# Fitting a minibinder to a Streptomyces DUF2267 protein

An arginine stands out on one helix of our target, offering both a positive charge and a long stem to pack against, with valines and an alanine nearby. The target is a DUF2267 domain-containing protein from Streptomyces, and its partner is a 67-residue minibinder. Every structure and every effect on binding here comes from computation, with nothing measured.

Target sequence: MRWKELVQQVRVSGQYTTDAEAERILRTVLTVLGTHTSGDVRRELVRLLPVEAAVILARQSPAVRSLTAPEFVEAVAARLGGLTPPAARWGVSSVLGVLADCAGDDLTRRITAALPRGYALLFGRAELAPAAA

Starting binder: SFEITVDVLLDKLEQQVGKEIFEKNRDEFIRVLYDAIKKYQDKGLTEDEIVDKLNEERHKFKSKLLS

This is the structural model for those sequences.
């Protein structure tokens, strides 16, 4: 997948007026996500995504503490300067939903399993009831 | 630093041309990337702008290898 195609998918998903707006949101979400991915999960994302996205992810140092899903949205909002919390959540969900579609179910499950509870919804996944044992 | 960026671009080239062709051309591609980094740093491009230029170099290099 090419970078411009990824930007366009985010633009469509988030219903953004311009490619520039979609790209800004995409880059910001990737920056915060990169502080929360490591090891095999990060390596697989880097190999899957376009160079521009892969470099953003690969450059990030691990966060000292994992952000909760609301804190992740707040971190994105703060970096975008002027987005309301609902607009930031929409942008986060738009980007992470597109990434989940690109990554497929297995990698997305492994990403969310490495994160605090609540991130599945941001990736466009329903929180599942525990399997009946 | 551009070491991480170079590693990403090496991985992408290998995905495009396969392991055998990549290994034969790896050192030349590394040289092309670092020469381009120096050139564009000297021209004052931002890191993101340099990443874009290096990605263009990867596509050009791939086309040379597969033509």
């Amino acid at each position: 997948m090419r970078w411009k195609e990824l930007v366009q998918q985010v633009r469509v998903s988030g219903q953004y007026t311009t490619d520039a707006e979609a790209e800004r949101i995409l880059r910001t979400v990737l920056t915060v996500l990169g502080t929360h991915t490591s090891g095999d999960v990060r390596r697989e994302l880097v190999r899957l995504l376009p160079v521009e996205a892969a470099v953003i992810l690969a450059r990030q140092s691990p966060a000292v503490r994992s952000l909760t899903a609301p804190e992740f949205v707040e971190a994105v909002a703060a970096r975008l300067g002027g987005l309301t919390p609902p607009a930031a959540r929409w942008g986060v969900s738009s980007v992470l939903g597109v990434l989940a579609d690109c990554a497929g179910d297995d990698l997305t499950r492994r990403i969310t399993a490495a994160l605090p509870r609540g991130y599945a919804l941001l990736f466009g996944r329903a929180e599942l009831a525990p399997a009946a044992a | 630093s551009f070491e991480i960026t170079v590693d990403v671009l090496l991985d992408k080239l290998e995905q495009q041309v396969g392991k055998e062709i990549f290994e034969k051309n790896r050192d030349e591609f590394i040289r092309v990337l670092y020469d381009a980094i120096k050139k564009y740093q000297d021209k004052g491009l931002t890191e993101d702008e340099i990443v874009d230029k290096l990605n263009e170099e990867r596509h050009k290099f791939k086309s040379k290898l597969l033509s």

That arginine is target Arg59, which initially forms salt bridges with Glu47 and Asp48 on binder helix 3. Binder helix 1 lies along target Val51, Val55 and Ala58 and reaches the backbone around target Arg47. Watch the labels, because both chains have a Val51.

## Trial 1: Val8→Glu

Q: What does Val8→Glu do to the predicted strength of the complex?

A: It weakens it greatly. Binder Val8, on helix 1, rests against target Val55, whereas the glutamate variant cannot be placed reliably. Burying a charge against a nonpolar surface is probably too costly. We keep the starting design as the working design.

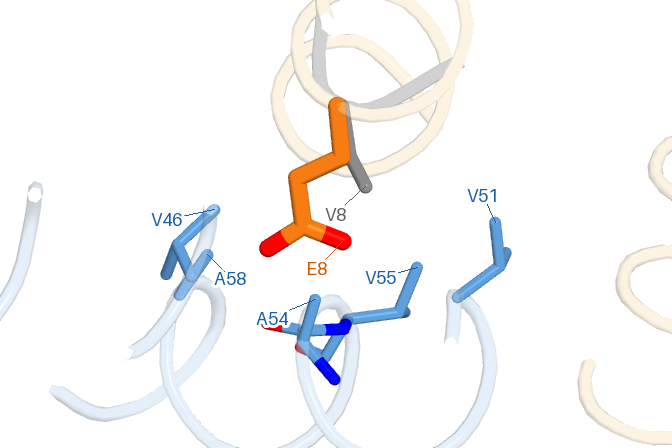
Val8→Glu laid onto the earlier pose, with the old side chain gray, the new one orange, and target Val46, Val51, Ala54, Val55 and Ala58 blue. Here and below, any dashes link polar atoms that lie close in one sampled model; only those that persist from model to model count as bonds in the text.

## Trial 2: Asn55→Leu

Q: Does Asn55→Leu cost us anything in binding to the target?

A: No, it gains predicted binding. On helix 3, the binder's asparagine touches target Val51, and leucine reaches target Glu52 as well. A greasy side chain plausibly suits the valine better. Neighbours shift too: binder Val8 picks up target Ala54, while binder Thr5 loses its hydrogen bond to target Arg59. Leu55 joins the working design.

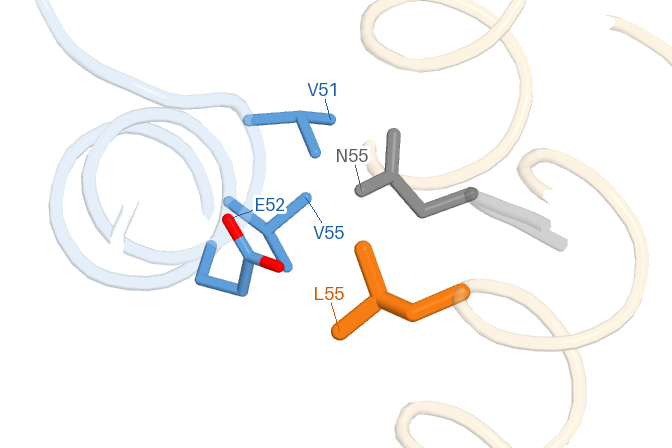
Asn55→Leu beside target Val51, Glu52 and Val55.

## Trial 3: Lys12→Trp

Q: Would the Lys12→Trp variant be a stronger or a weaker candidate for binding the target?

A: Weaker, by prediction. From helix 1, binder Lys12 donates hydrogen bonds to the backbone of target Val46, Arg47 and Leu49 while lying against target Val51. Tryptophan preserves only the packing, and new contacts elsewhere apparently fail to make up the difference. Lysine stays.

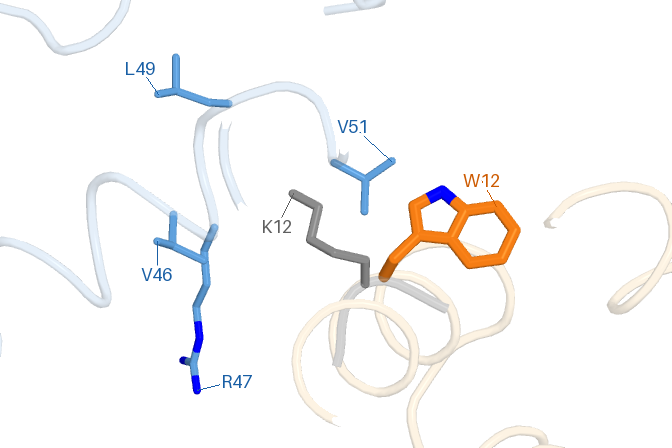
Lys12→Trp with target Val46, Arg47, Leu49 and Val51.

## Trial 4: Val6→Ile

Q: What does Val6→Ile do to the modelled strength of the complex?

A: Nothing notable. Neither side chain at this helix 1 position makes lasting contact with the target, so the extra carbon probably has nothing to act on. The binder keeps Val6.

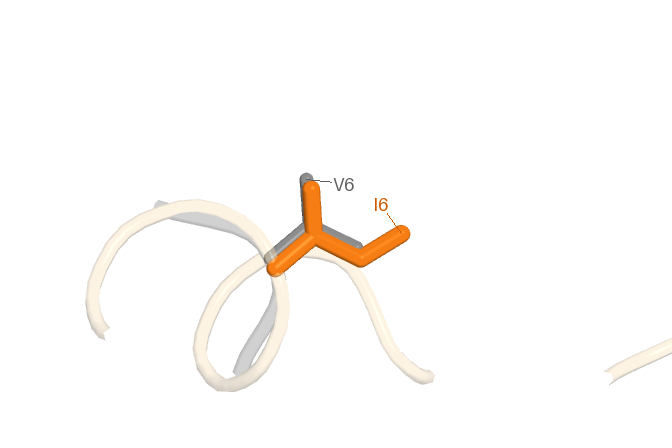
Val6→Ile, with no target residue close enough to draw.

## Trial 5: Leu55→Lys

Q: Does Leu55→Lys cost us any binding?

A: Yes, a great deal of predicted binding is lost. The binder's leucine sits against target Val51 and Glu52, and with lysine no dependable arrangement emerges. You might expect the glutamate to welcome a positive charge, but nonpolar cover for the valine seems to matter more. Leucine remains.

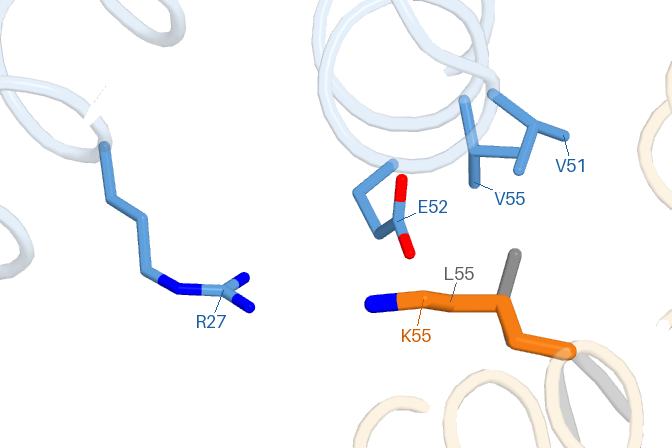
Leu55→Lys laid onto the earlier pose, near target Arg27, Val51, Glu52 and Val55.

## Trial 6: Val51→Tyr

Q: Would Val51→Tyr make the binder a stronger or a weaker candidate?

A: Much weaker, the prediction suggests. Valine and tyrosine both lean on target Arg59 from helix 3, but in the variant binder Val8 loses touch with target Val55. The bulky ring may prop the surfaces apart. We keep valine.

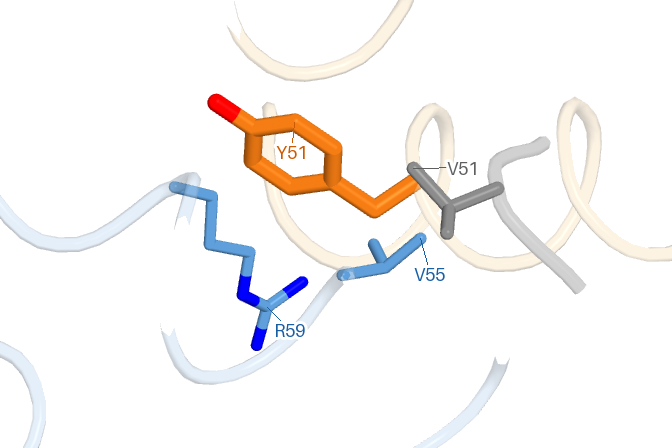
Binder Val51→Tyr beside target Val55 and Arg59.

## Trial 7: Val51→Leu

Q: What does the binder edit Val51→Leu do to the strength of the complex?

A: It is predicted to weaken it sharply. Where valine fits against target Arg59, leucine leaves the binder's placement uncertain. Leucine and tyrosine are both larger than valine, which suggests a tight limit on size or shape. The working design is unchanged.

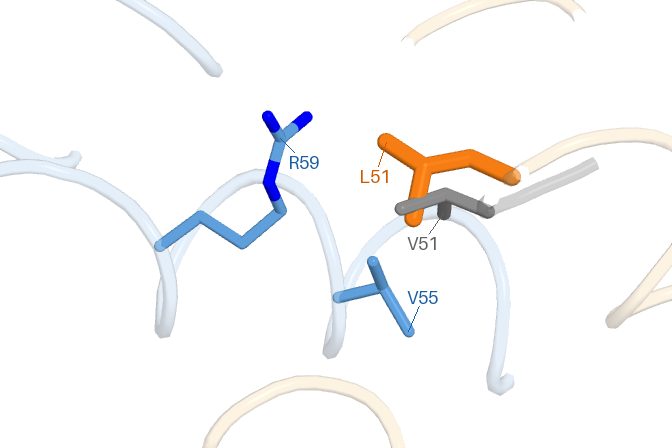
Binder Val51→Leu with target Val55 and Arg59.

## Trial 8: Gln15→Trp

Q: Do we give up any binding with Gln15→Trp?

A: Yes, the computed loss is large. Binder Gln15, on helix 1, lies against target Arg47 and hydrogen-bonds to its backbone. The tryptophan variant has no trustworthy docking, perhaps because a rigid ring cannot reproduce the slender amide's fit. Glutamine stays.

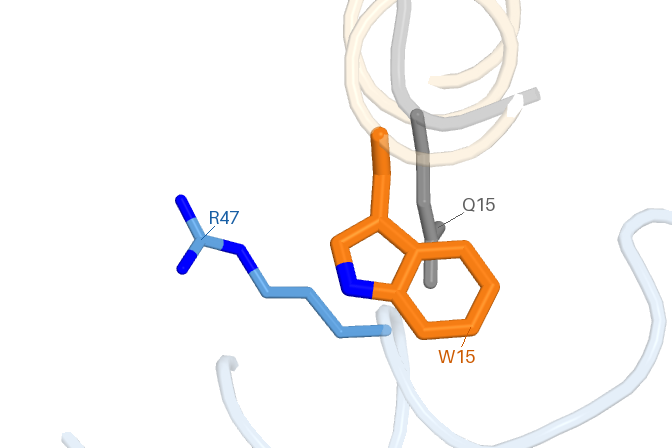
Gln15→Trp beside target Arg47.

## Trial 9: Ser63→Asp

Q: Would the Ser63→Asp variant be a stronger or a weaker candidate?

A: Stronger, it seems from the prediction. Neither residue at this helix 3 position touches the target consistently, so the contacts do not explain the gain. We carry Asp63 forward in the working design.

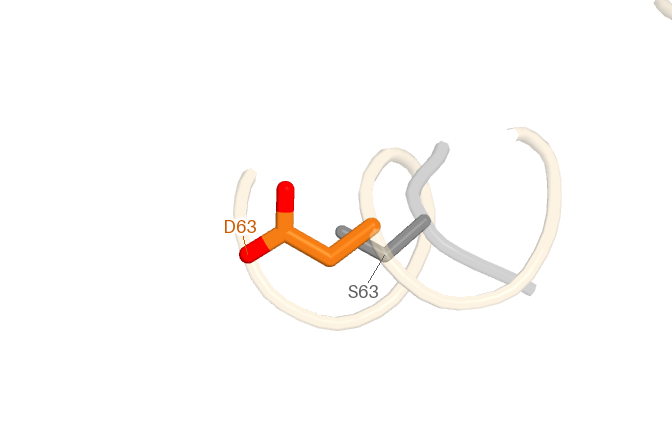
Ser63→Asp, with no target residue near enough to show.

## Trial 10: Lys64→Arg

Q: What does Lys64→Arg do to the expected strength of the complex?

A: It weakens it. Neither side chain, near the end of helix 3, engages the target steadily. Elsewhere, a hydrogen bond that binder His59 now makes to target Glu52 disappears, while other contacts appear, including a salt bridge from binder Asp11 to target Arg47. The lost bond may be responsible, but the link is indirect. We retain lysine.

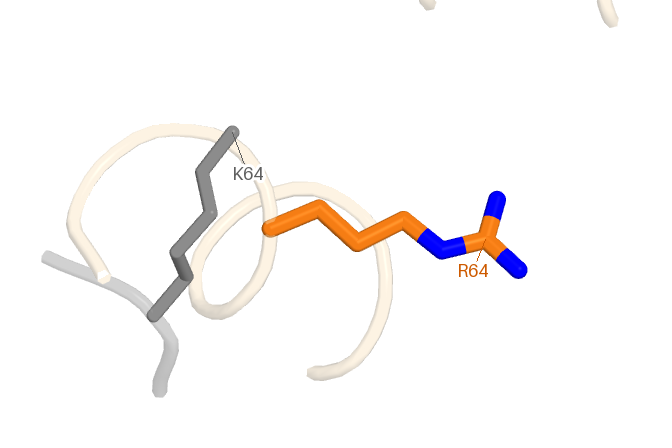
Lys64→Arg, with the old binder laid onto the new pose and no target residue close enough to draw.

## Trial 11: His59→Met

Q: Does His59→Met cost us anything in binding?

A: Yes, predicted binding falls steeply. Binder His59, on helix 3, hydrogen-bonds to target Glu52, while methionine finds no regular partner. It has no donor to offer a carboxylate, which likely accounts for the loss. Histidine stays.

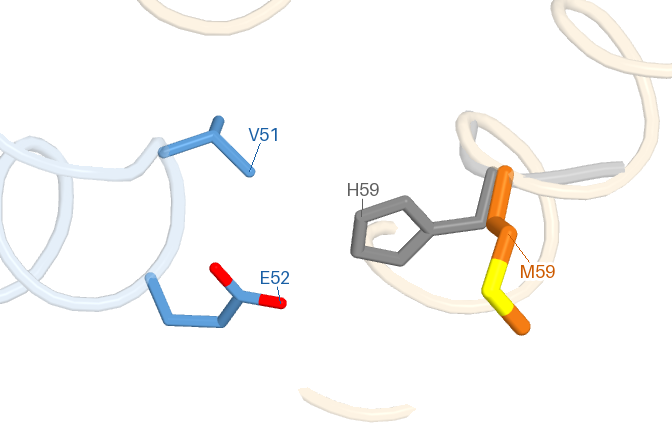
His59→Met near target Val51 and Glu52.

## Trial 12: Arg58→Phe

Q: Would Arg58→Phe give us a stronger or a weaker candidate?

A: A far stronger one, as modelled. Both side chains reach from helix 3 to target Val51, so the partner stays the same while the chemistry changes. A flat, uncharged ring probably covers the valine better than a flexible, charged arginine does. Phe58 enters the working design.

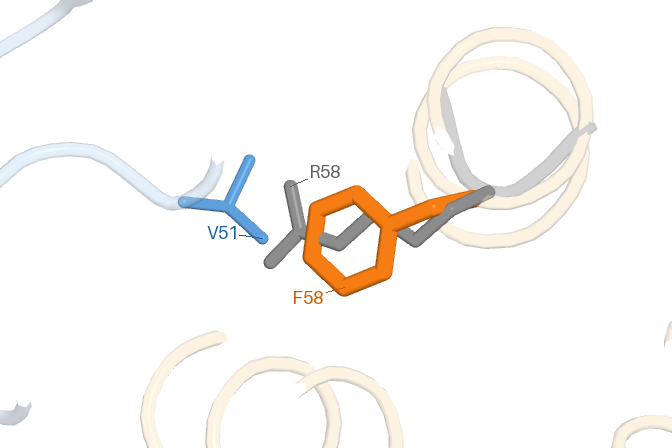
Arg58→Phe beside target Val51.

## Trial 13: Lys43→Glu

Q: What does Lys43→Glu do to the computed strength of the complex?

A: Nothing of note. This helix 2 position has no persistent target contact before or after, which may be why even a reversed charge is tolerated. The edit is not carried forward.

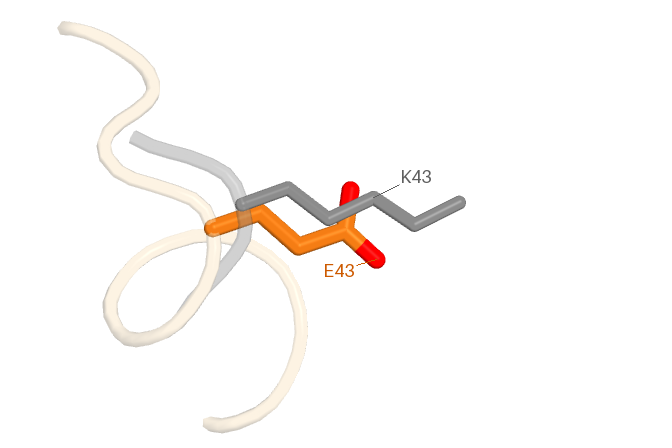
Lys43→Glu, with no target residue within drawing distance.

## Trial 14: Lys12→Ile

Q: Is there a cost in binding for Lys12→Ile?

A: Yes, predicted binding is lost. Isoleucine still touches target Val51 but gives up the hydrogen bonds to the target backbone, and binder Val8 slips off target Val55. As with tryptophan, packing alone seems unable to replace the lysine's ammonium tip. The binder keeps Lys12.

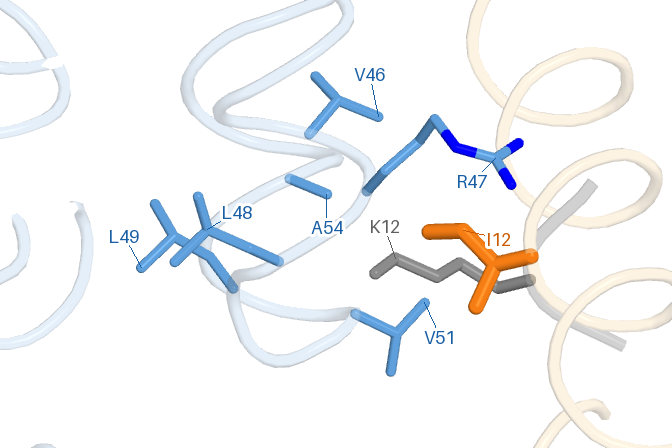
Lys12→Ile among target Val46, Arg47, Leu48, Leu49, Val51 and Ala54.

## Trial 15: Leu55→Arg

Q: Would the Leu55→Arg variant be stronger or weaker at binding the target?

A: Far weaker, by prediction. Arginine stays against target Glu52 and forms a salt bridge with it, but abandons target Val51 and brings its charge close to the positive target Arg27. Taken with the lysine result, this suggests that the position needs nonpolar packing more than a charge pair. Leucine holds its place.

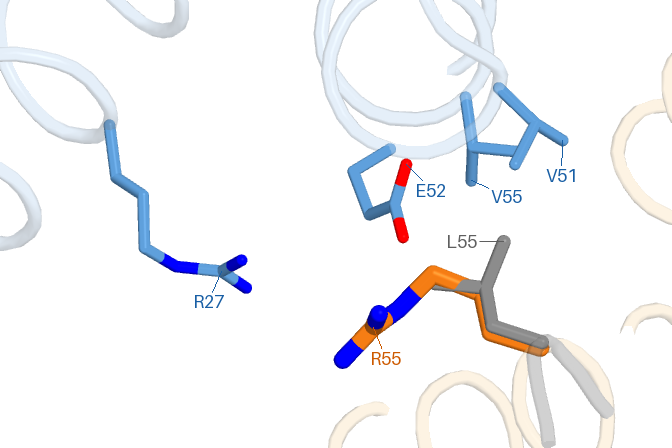
Leu55→Arg with target Arg27, Val51, Glu52 and Val55.

## Trial 16: Phe58→Tyr

Q: What does Phe58→Tyr do to the strength of the complex?

A: Nothing notable is predicted. Either ring rests on target Val51, so the added hydroxyl appears to matter little. The salt bridge between binder Glu47 and target Arg59 drops out with no evident net penalty. We stay with phenylalanine.

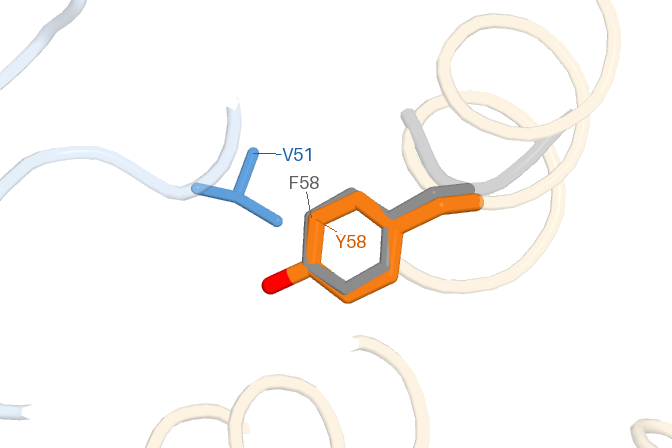
Phe58→Tyr next to target Val51.

## Trial 17: His59→Arg

Q: Does the binder edit His59→Arg cost us any binding?

A: Yes, modelled binding declines, even though the hydrogen bond to target Glu52 becomes a salt bridge. Histidine's compact shape may suit the spacing better than a long, mobile arginine. The setback is milder than methionine's was, consistent with a polar partner being useful here. We keep histidine.

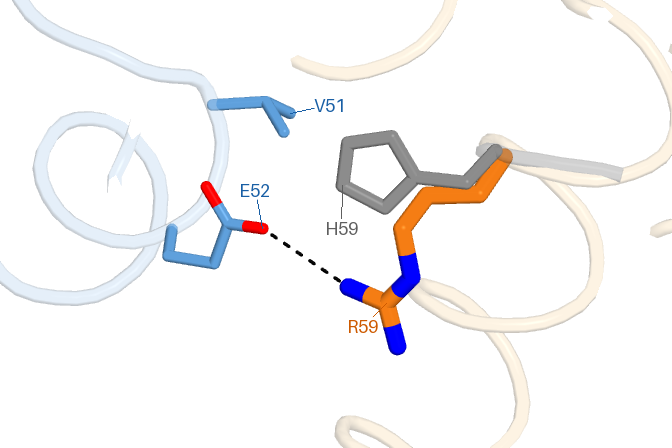
Binder His59→Arg near target Val51 and Glu52.

## The design with Asn55→Leu/Arg58→Phe/Ser63→Asp

The best design overall carries Asn55→Leu/Arg58→Phe/Ser63→Asp. It is predicted to bind far better than the starting design, and its interface is modelled with confidence.

Final sequence: SFEITVDVLLDKLEQQVGKEIFEKNRDEFIRVLYDAIKKYQDKGLTEDEIVDKLLEEFHKFKDKLLS

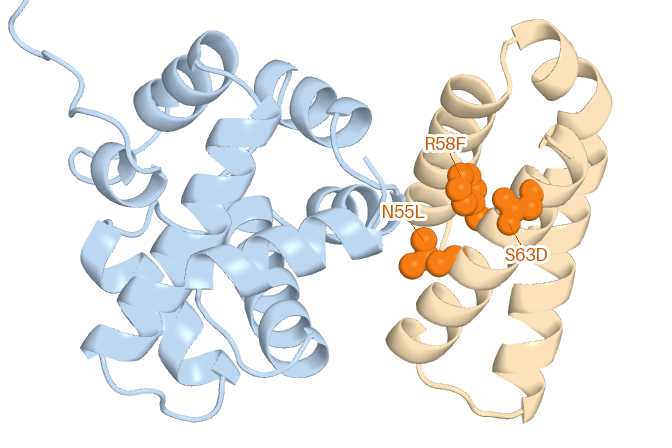
The whole final complex, with the target pale blue, the binder pale orange, and side chains that differ from the start as orange spheres.

So what does this target want from a binder? The predictions favor nonpolar cover for target Val51, supplied by leucine at binder position 55 and an aromatic ring, phenylalanine or tyrosine, at 58. They also favor compact valines at binder position 8, against target Ala54 and Val55, and at binder position 51, against target Arg59.

Around that core, they favor well-fitted hydrogen bonds: binder Lys12 and Gln15 to the backbone around target Arg47, and binder His59 to target Glu52. Binder Glu47 and Asp48 pair with target Arg59, though no trial edits them, and aspartate at binder position 63 is favored for reasons the contacts leave open.

On the binder, the predictions argue against a negative charge at position 8, a positive one at 55, larger side chains at 51, and trading the hydrogen bond donors at 12, 15 and 59 for hydrophobic bulk. They also caution against chasing salt bridges: arginine at binder position 55 or 59 pairs with target Glu52, yet in both cases the expected binding is weaker.